# Fitting a nanobody to a DUF4258 domain

How does a binder cover a greasy patch without stranding the charges around it? That is the problem posed by this site on a DUF4258 domain-containing protein from Cyanophyceae. A helix and a neighbouring strand present hydrophobic side chains alongside acidic ones, which are costly to bury without a polar partner.

Every structure and outcome here is a prediction, and none of these nanobodies has been made or assayed.

Target sequence: MEFEFSHHALEESKKRGIPLELVEAVLANPQQVFKQNEAITVYQSQVTFDNGKKYLIRIFMNTMVDPKKIVTLYRTSQIKRYWRVE

Starting nanobody: QWQLVESGGGLVQAGGSLRLSCTASGFTVSDYTVGWYRQTAGNEREWVAFILSSRQRLYADSVKGRFTISRDNAKNTVYLQMNSLKPEDTAVYYCAAQREKRRSKSWGQGTPVTVSS

A model of the two together, with the target as the first chain:
Amino acid sequence: MEFEFSHHALEESKKRGIPLELVEAVLANPQQVFKQNEAITVYQSQVTFDNGKKYLIRIFMNTMVDPKKIVTLYRTSQIKRYWRVE
Amino acid sequence: QWQLVESGGGLVQAGGSLRLSCTASGFTVSDYTVGWYRQTAGNEREWVAFILSSRQRLYADSVKGRFTISRDNAKNTVYLQMNSLKPEDTAVYYCAAQREKRRSKSWGQGTPVTVSS
């Protein structure tokens, strides 16, 4: 997938300890994908970090521009809050 | 020039263990993110585990608690200890190192792992 980081998303990735390699891995094979609105698609996956804790990695992609742009991202331990159940 | 050579693959019974090795040349593994990916026929490569230069380790949920990534700086080698193997773990396992910048990776040739039931 072709994409770029916004300046904000790059800073959030560094601050939150979400390495670029993990961002690429989630985007290549996301566990869940859905539209938040016409412009924003959410890519998310559950990942286990070195401390044994599981986080949901959430990536917000503007898909209305070329190349697509990651607007923001974060990790959260509140997995049930954001995980889509079918 | 960067090279990565995987070894340790083979045939193993379900519930068994294997240790994969990835020996690097041309760069120091501790300076970069190095990780394991796997690929089944007809599918894209999926990530398995990363070890960062900071020593932080990250695992895909499907291998949590069963696989451990580690690094031996003296041997310039990254390992993947795979325990409690399942037939679903059958794949070709690739070692990769992230070069500088966002998309440049160096890949090994892959080592096949077959887990029989």

Residues are numbered sequentially along each chain, with no antibody numbering scheme. Each candidate is built on the working design, the best so far, and compared with it.

## T33N

The first candidate, T33N in CDR1, scores above the starting design. Threonine lies against target E21 and hydrogen-bonds to it, and asparagine does the same. The differences appear elsewhere: binder F50 now meets target L22, and binder R57 adds a backbone hydrogen bond to target D50. A small shift in seating may account for the gain. N33 goes into the working design.

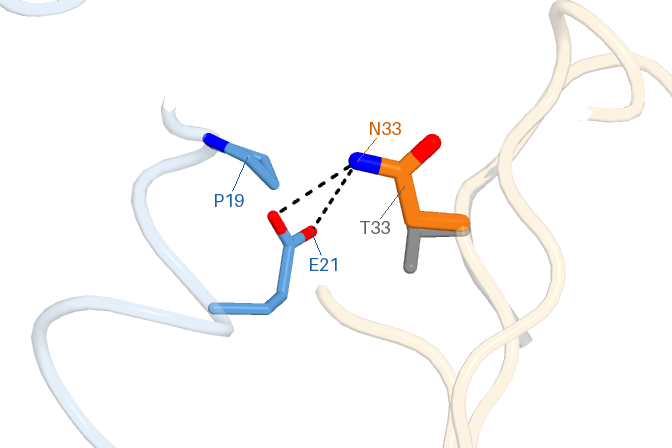
T33N beside target P19 and E21, with the old side chain in gray, the new one in orange and target residues in blue. In every panel, a dashed line is a polar contact in that particular model; the description keeps to bonds found in a majority of the models.

## R55G/K101G

R55G/K101G comes out ahead in the prediction. Position 55 in CDR2 only grazes target D50 before and after, while position 101 in CDR3 goes from no lasting contact to brushing target L20. Nearby, binder Q98 gains a hydrogen bond to target E24. Glycine's flexible backbone may let a loop settle more comfortably. Both changes are kept.

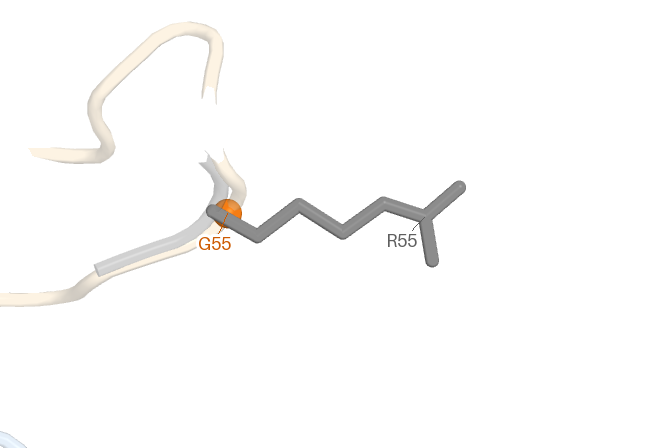
R55G, with no target residue near enough to be drawn.

## R102Q

With R102Q in CDR3, the candidate scores about level with the working design. Arginine and glutamine each just skim target L20, so the positive charge seems to add little here. R102 stays.

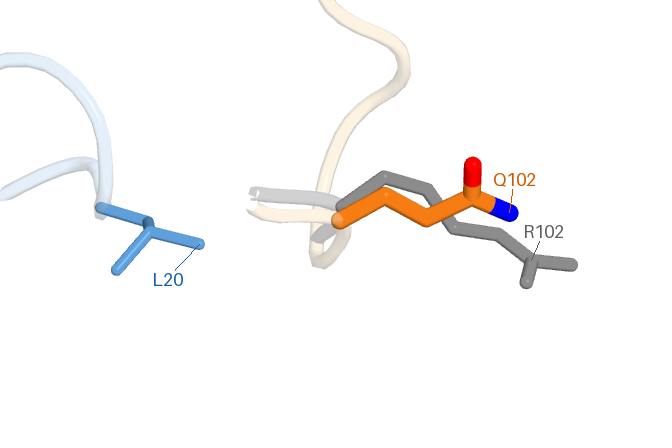
R102Q next to target L20.

## N33D/L52V

The N33D/L52V candidate falls far behind in the prediction. In the working design, N33 hydrogen-bonds to target E21 and CDR2's L52 rests on target P19; the candidate cannot be placed reliably. Aspartate would set one negative charge against another, and the shorter valine may not reach the proline. Either could be responsible, and neither is kept.

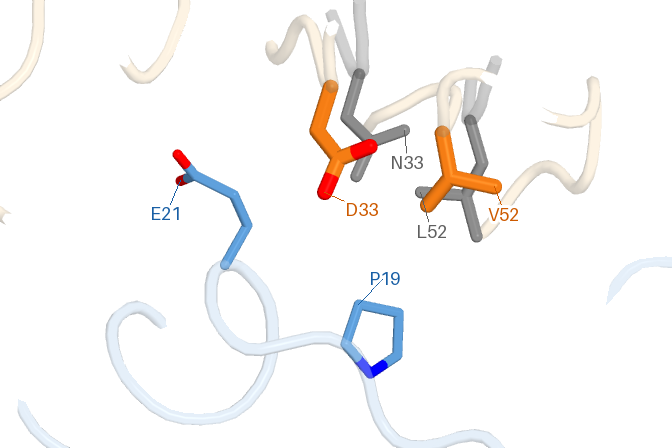
N33D/L52V with target P19 and E21.

## G101S

G101S scores below the working design. Serine, like glycine, makes only glancing contact with target L20, but binder R103 loses its packing against that leucine. Glycine may permit a CDR3 shape that positions this neighbour, and it remains in place.

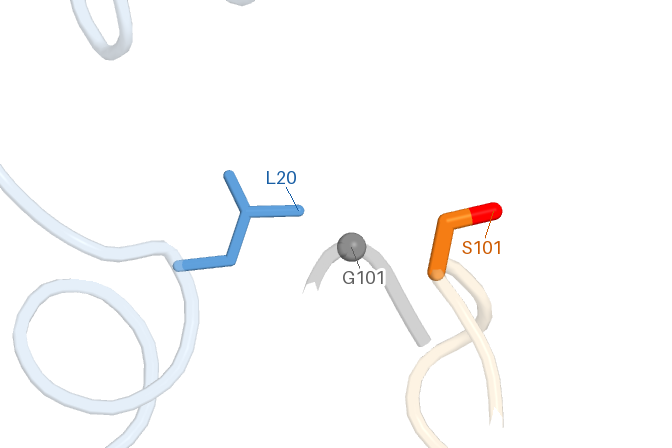
G101S near target L20.

## F50N

By the model, F50N in CDR2 is far less likely to bind. The phenylalanine ring covers E21, L22 and A25 on the target helix, and with asparagine no dependable complex emerges. A small polar amide is probably a poor substitute for that broad nonpolar surface. The working design keeps F50.

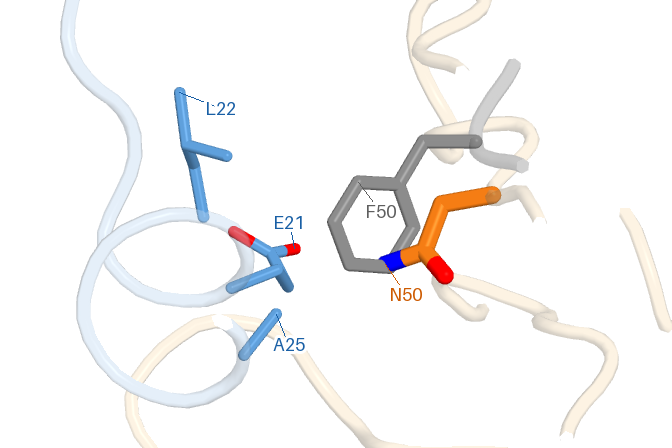
F50N facing target E21, L22 and A25.

## G55R

Restoring arginine with G55R leaves the prediction essentially unchanged. Either residue sits at the fringe of target D50. This suggests that K101G supplies the gain in the earlier glycine pair. G55 is retained.

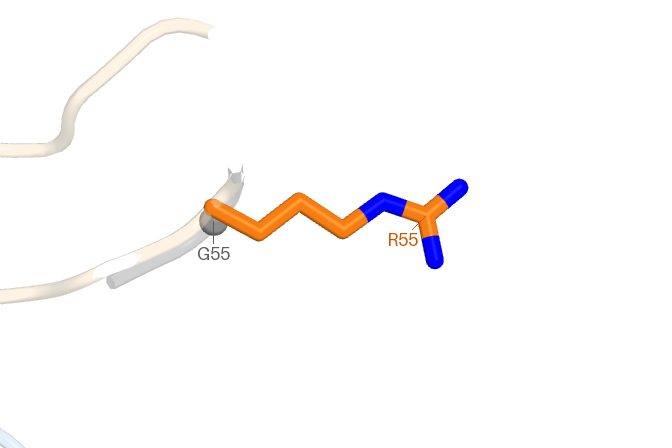
G55R, with no target residue within drawing range.

## L58H/R103M

L58H/R103M scores far below the working design. L58 in CDR2 normally nestles against target P19 and F49. R103 in CDR3 hydrogen-bonds to the backbone of target F3 and lies along F3 and L20. The candidate's own placement is uncertain, but histidine would bring polarity into a hydrophobic contact, and methionine's side chain cannot donate that hydrogen bond. Both are dropped.

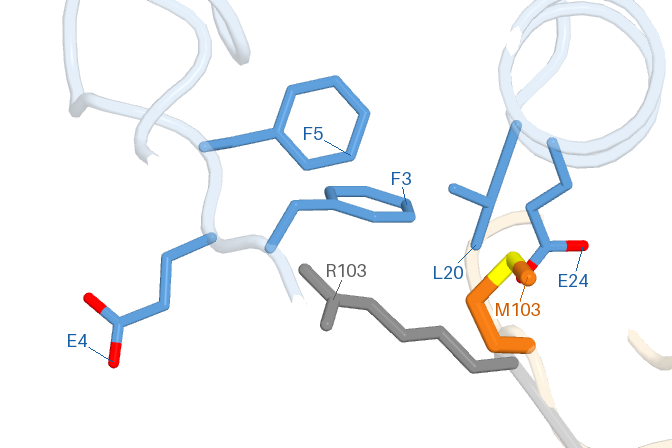
R103M laid onto the earlier design's pose, with target F3, E4, F5, L20 and E24.

## L58H/R103K

Pairing the changes as L58H/R103K puts the candidate far behind in the prediction. The same contacts are at stake, and again there is no trustworthy arrangement to inspect. Keeping a positive charge at binder position 103 does not rescue the pair. Because both candidates carry L58H, we cannot tell whether lysine alone would be tolerated. L58 and R103 stay.

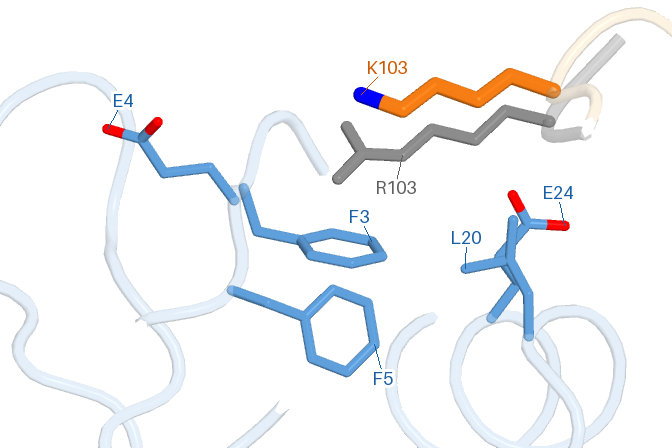
R103K among target F3, E4, F5, L20 and E24.

## Q56Y/R57N

The model rates Q56Y/R57N, both in CDR2, as much less likely to bind. Binder Q56 only brushes target F49 and D50, whereas R57 holds D50 through backbone hydrogen bonds, packing and a salt bridge. The candidate has no convincing docked position. Losing the charge that pairs with D50 is a plausible cause, though tyrosine's bulk could also matter. Neither change is adopted.

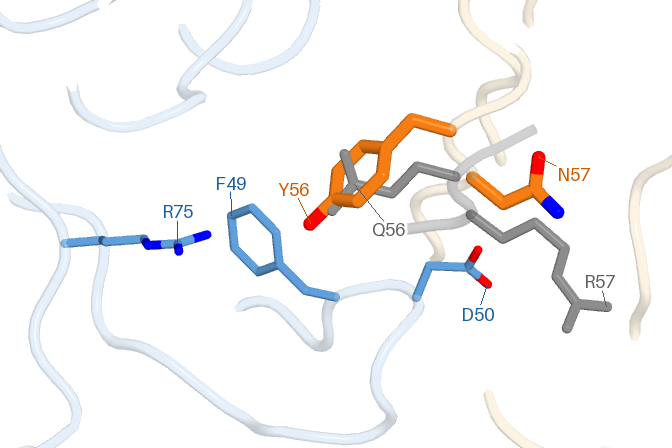
Q56Y/R57N with target F49, D50 and R75.

## G55P/R103G

G55P/R103G lands far below the working design in the prediction and is set aside. Its binding geometry is unresolved. Glycine removes the side chain that reaches target F3 and L20, while proline could distort CDR2 even from a position that hardly meets target D50.

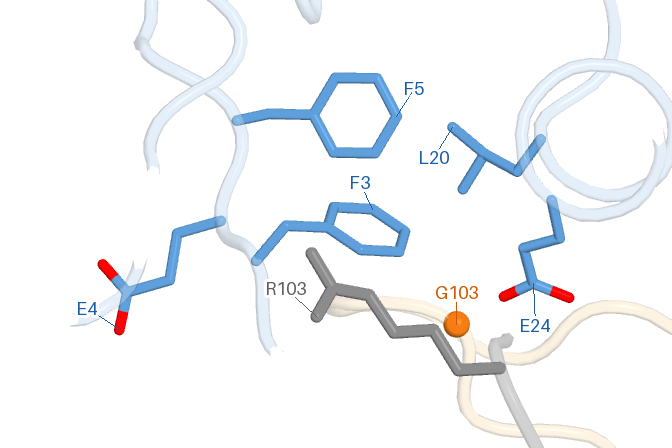
R103G beside target F3, E4, F5, L20 and E24.

## N33T/R102S

N33T/R102S scores above the working design. T33 keeps the hydrogen bond and packing with target E21, and S102 gives up arginine's faint contact with target L20. Target L22 now meets binder L58 instead of F50, and binder R57 loses its packing on target D50 while keeping its polar bonds.

These contacts do not clearly explain the gain. Asparagine's earlier advantage at position 33 hints that R102S helps, but the background differs and serine is never tried alone. Both changes carry forward.

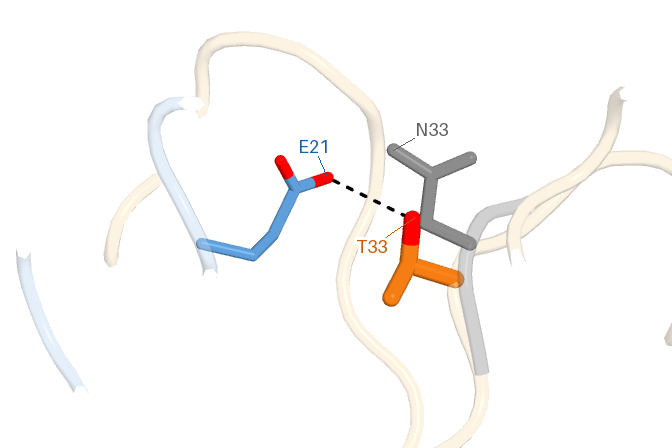
N33T against target E21.

## R57T/Y59M

With R57T/Y59M, the nanobody is less likely to bind, by the model. Both backbone pairings survive, binder 57 with target D50 and binder 59 with target T48, and binder L58 even picks up target V47. However, the salt bridge and a further hydrogen bond to D50 disappear, which may explain the decline. The working design is unchanged.

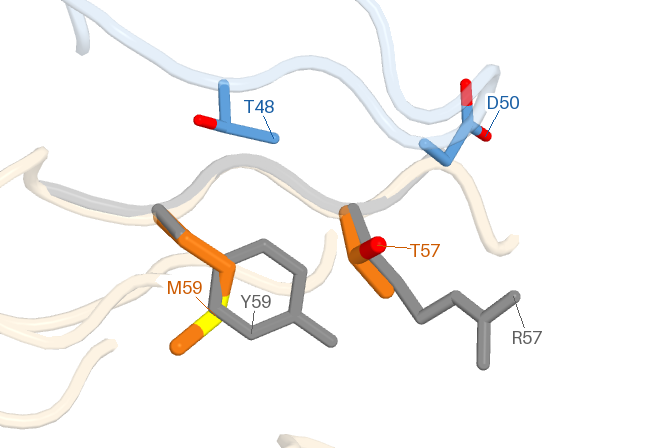
R57T/Y59M along target T48 and D50.

## S54D/R103Y

The prediction places S54D/R103Y far behind. S54 in CDR2 has no persistent target contact, while R103 by now lies against target F3 and E24 and still bonds to the F3 backbone. The candidate cannot be positioned with confidence. A rigid tyrosine may fail to mimic arginine, and an added aspartate may be unwelcome near an acidic site. Both are discarded.

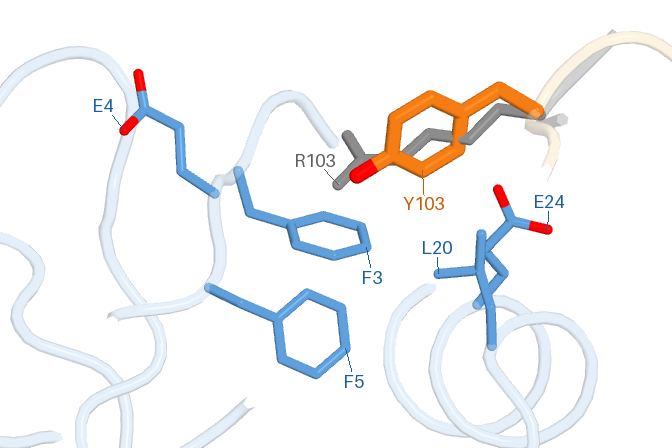
R103Y with target F3, E4, F5, L20 and E24.

## F50Y/Q56R

F50Y/Q56R scores far below the working design. Binder Y50 stays against target E21 and gains a hydrogen bond to its backbone, but loses phenylalanine's contact with target A25. Binder R56 presses on target F49 and D50, which glutamine only grazes, and bonds to the backbone of target G17. It also approaches the positive charge of target R75. Repulsion and lost hydrophobic contact may outweigh the new hydrogen bonds. The pair is not kept.

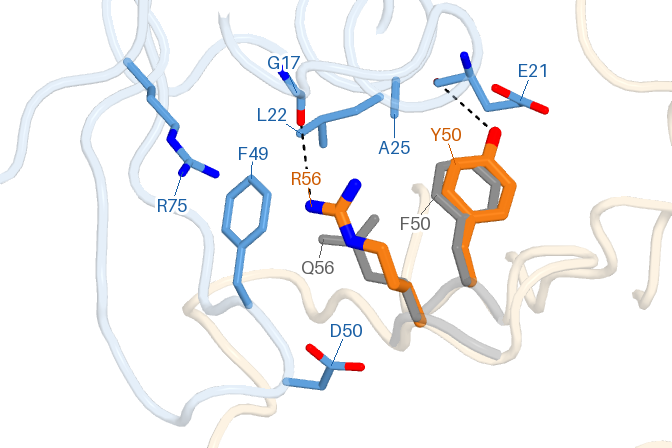
F50Y/Q56R with target G17, E21, L22, A25, F49, D50 and R75.

## R57Y/K105E

R57Y/K105E makes binding far less likely, according to the model. The original residues each form a salt bridge, R57 with target D50 and CDR3's K105 with target E24. No reliable complex is predicted, but tyrosine would remove the first charge pair and glutamate would turn the second into a repulsion. Both basic residues remain.

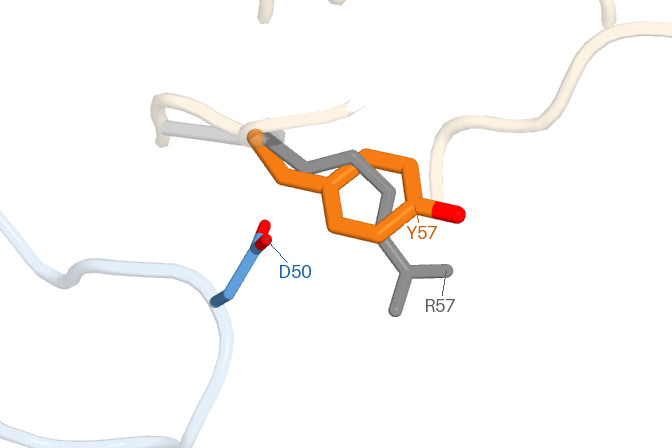
R57Y laid onto the earlier design's pose, beside target D50.

## G55V/Y59T

G55V/Y59T comes out far behind in the prediction. V55 skims target D50 as glycine does, and T59 preserves the backbone hydrogen bond to target T48, so the contacts leave this loss unexplained. Neither change is taken up.

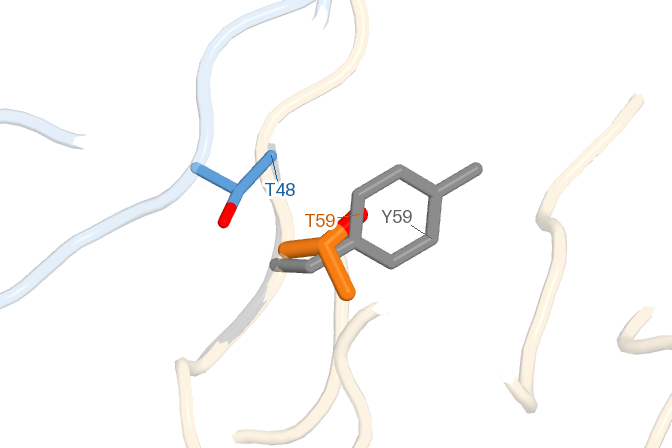
Y59T next to target T48.

## The resulting design

The best design in the series is the N33T/R102S candidate, which differs from the start by R55G/K101G/R102S. It scores far above the starting nanobody in the prediction, and its modelled interface is moderately confident.

Final nanobody: QWQLVESGGGLVQAGGSLRLSCTASGFTVSDYTVGWYRQTAGNEREWVAFILSSGQRLYADSVKGRFTISRDNAKNTVYLQMNSLKPEDTAVYYCAAQREGSRSKSWGQGTPVTVSS

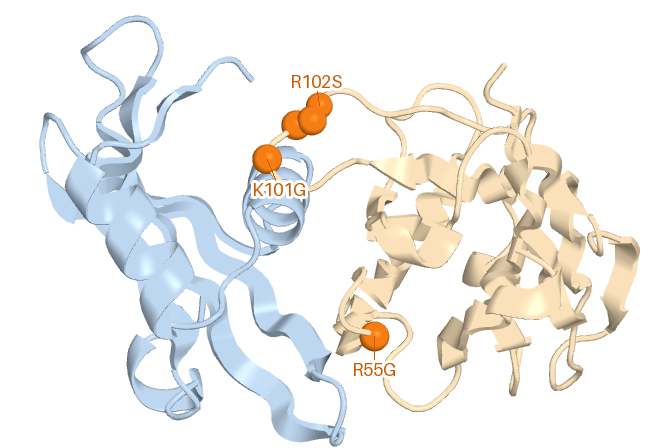
The whole final complex, with the target in pale blue, the binder in pale orange and side chains that differ from the start as orange spheres.

## What this target wants

The predictions favor a hydrophobic centre. Binder F50 covers target E21 and A25, framework W47 meets target L22, A25 and V47, and binder L52 and L58 share target P19, with L58 also reaching L22 and F49. The evidence is clearest for F50, the only one of these changed alone.

Around that centre, they favor partners for the target's acids: a neutral hydrogen-bonding threonine or asparagine at binder 33 for E21, R57 for D50, and Q98 and K105 for E24. Binder D61 pairs with target K54. Exposed target backbone finds partners too, with F3 bonded by binder R103, and T48 and D50 by the CDR2 backbone. At the edge of CDR3, the favored design carries small residues, G101 and S102, that make little direct contact.

The model disfavors candidates that put polar groups into the hydrophobic centre, bring like charges together, or replace binder R57, Y59 or R103, although most of these warnings rest on paired changes.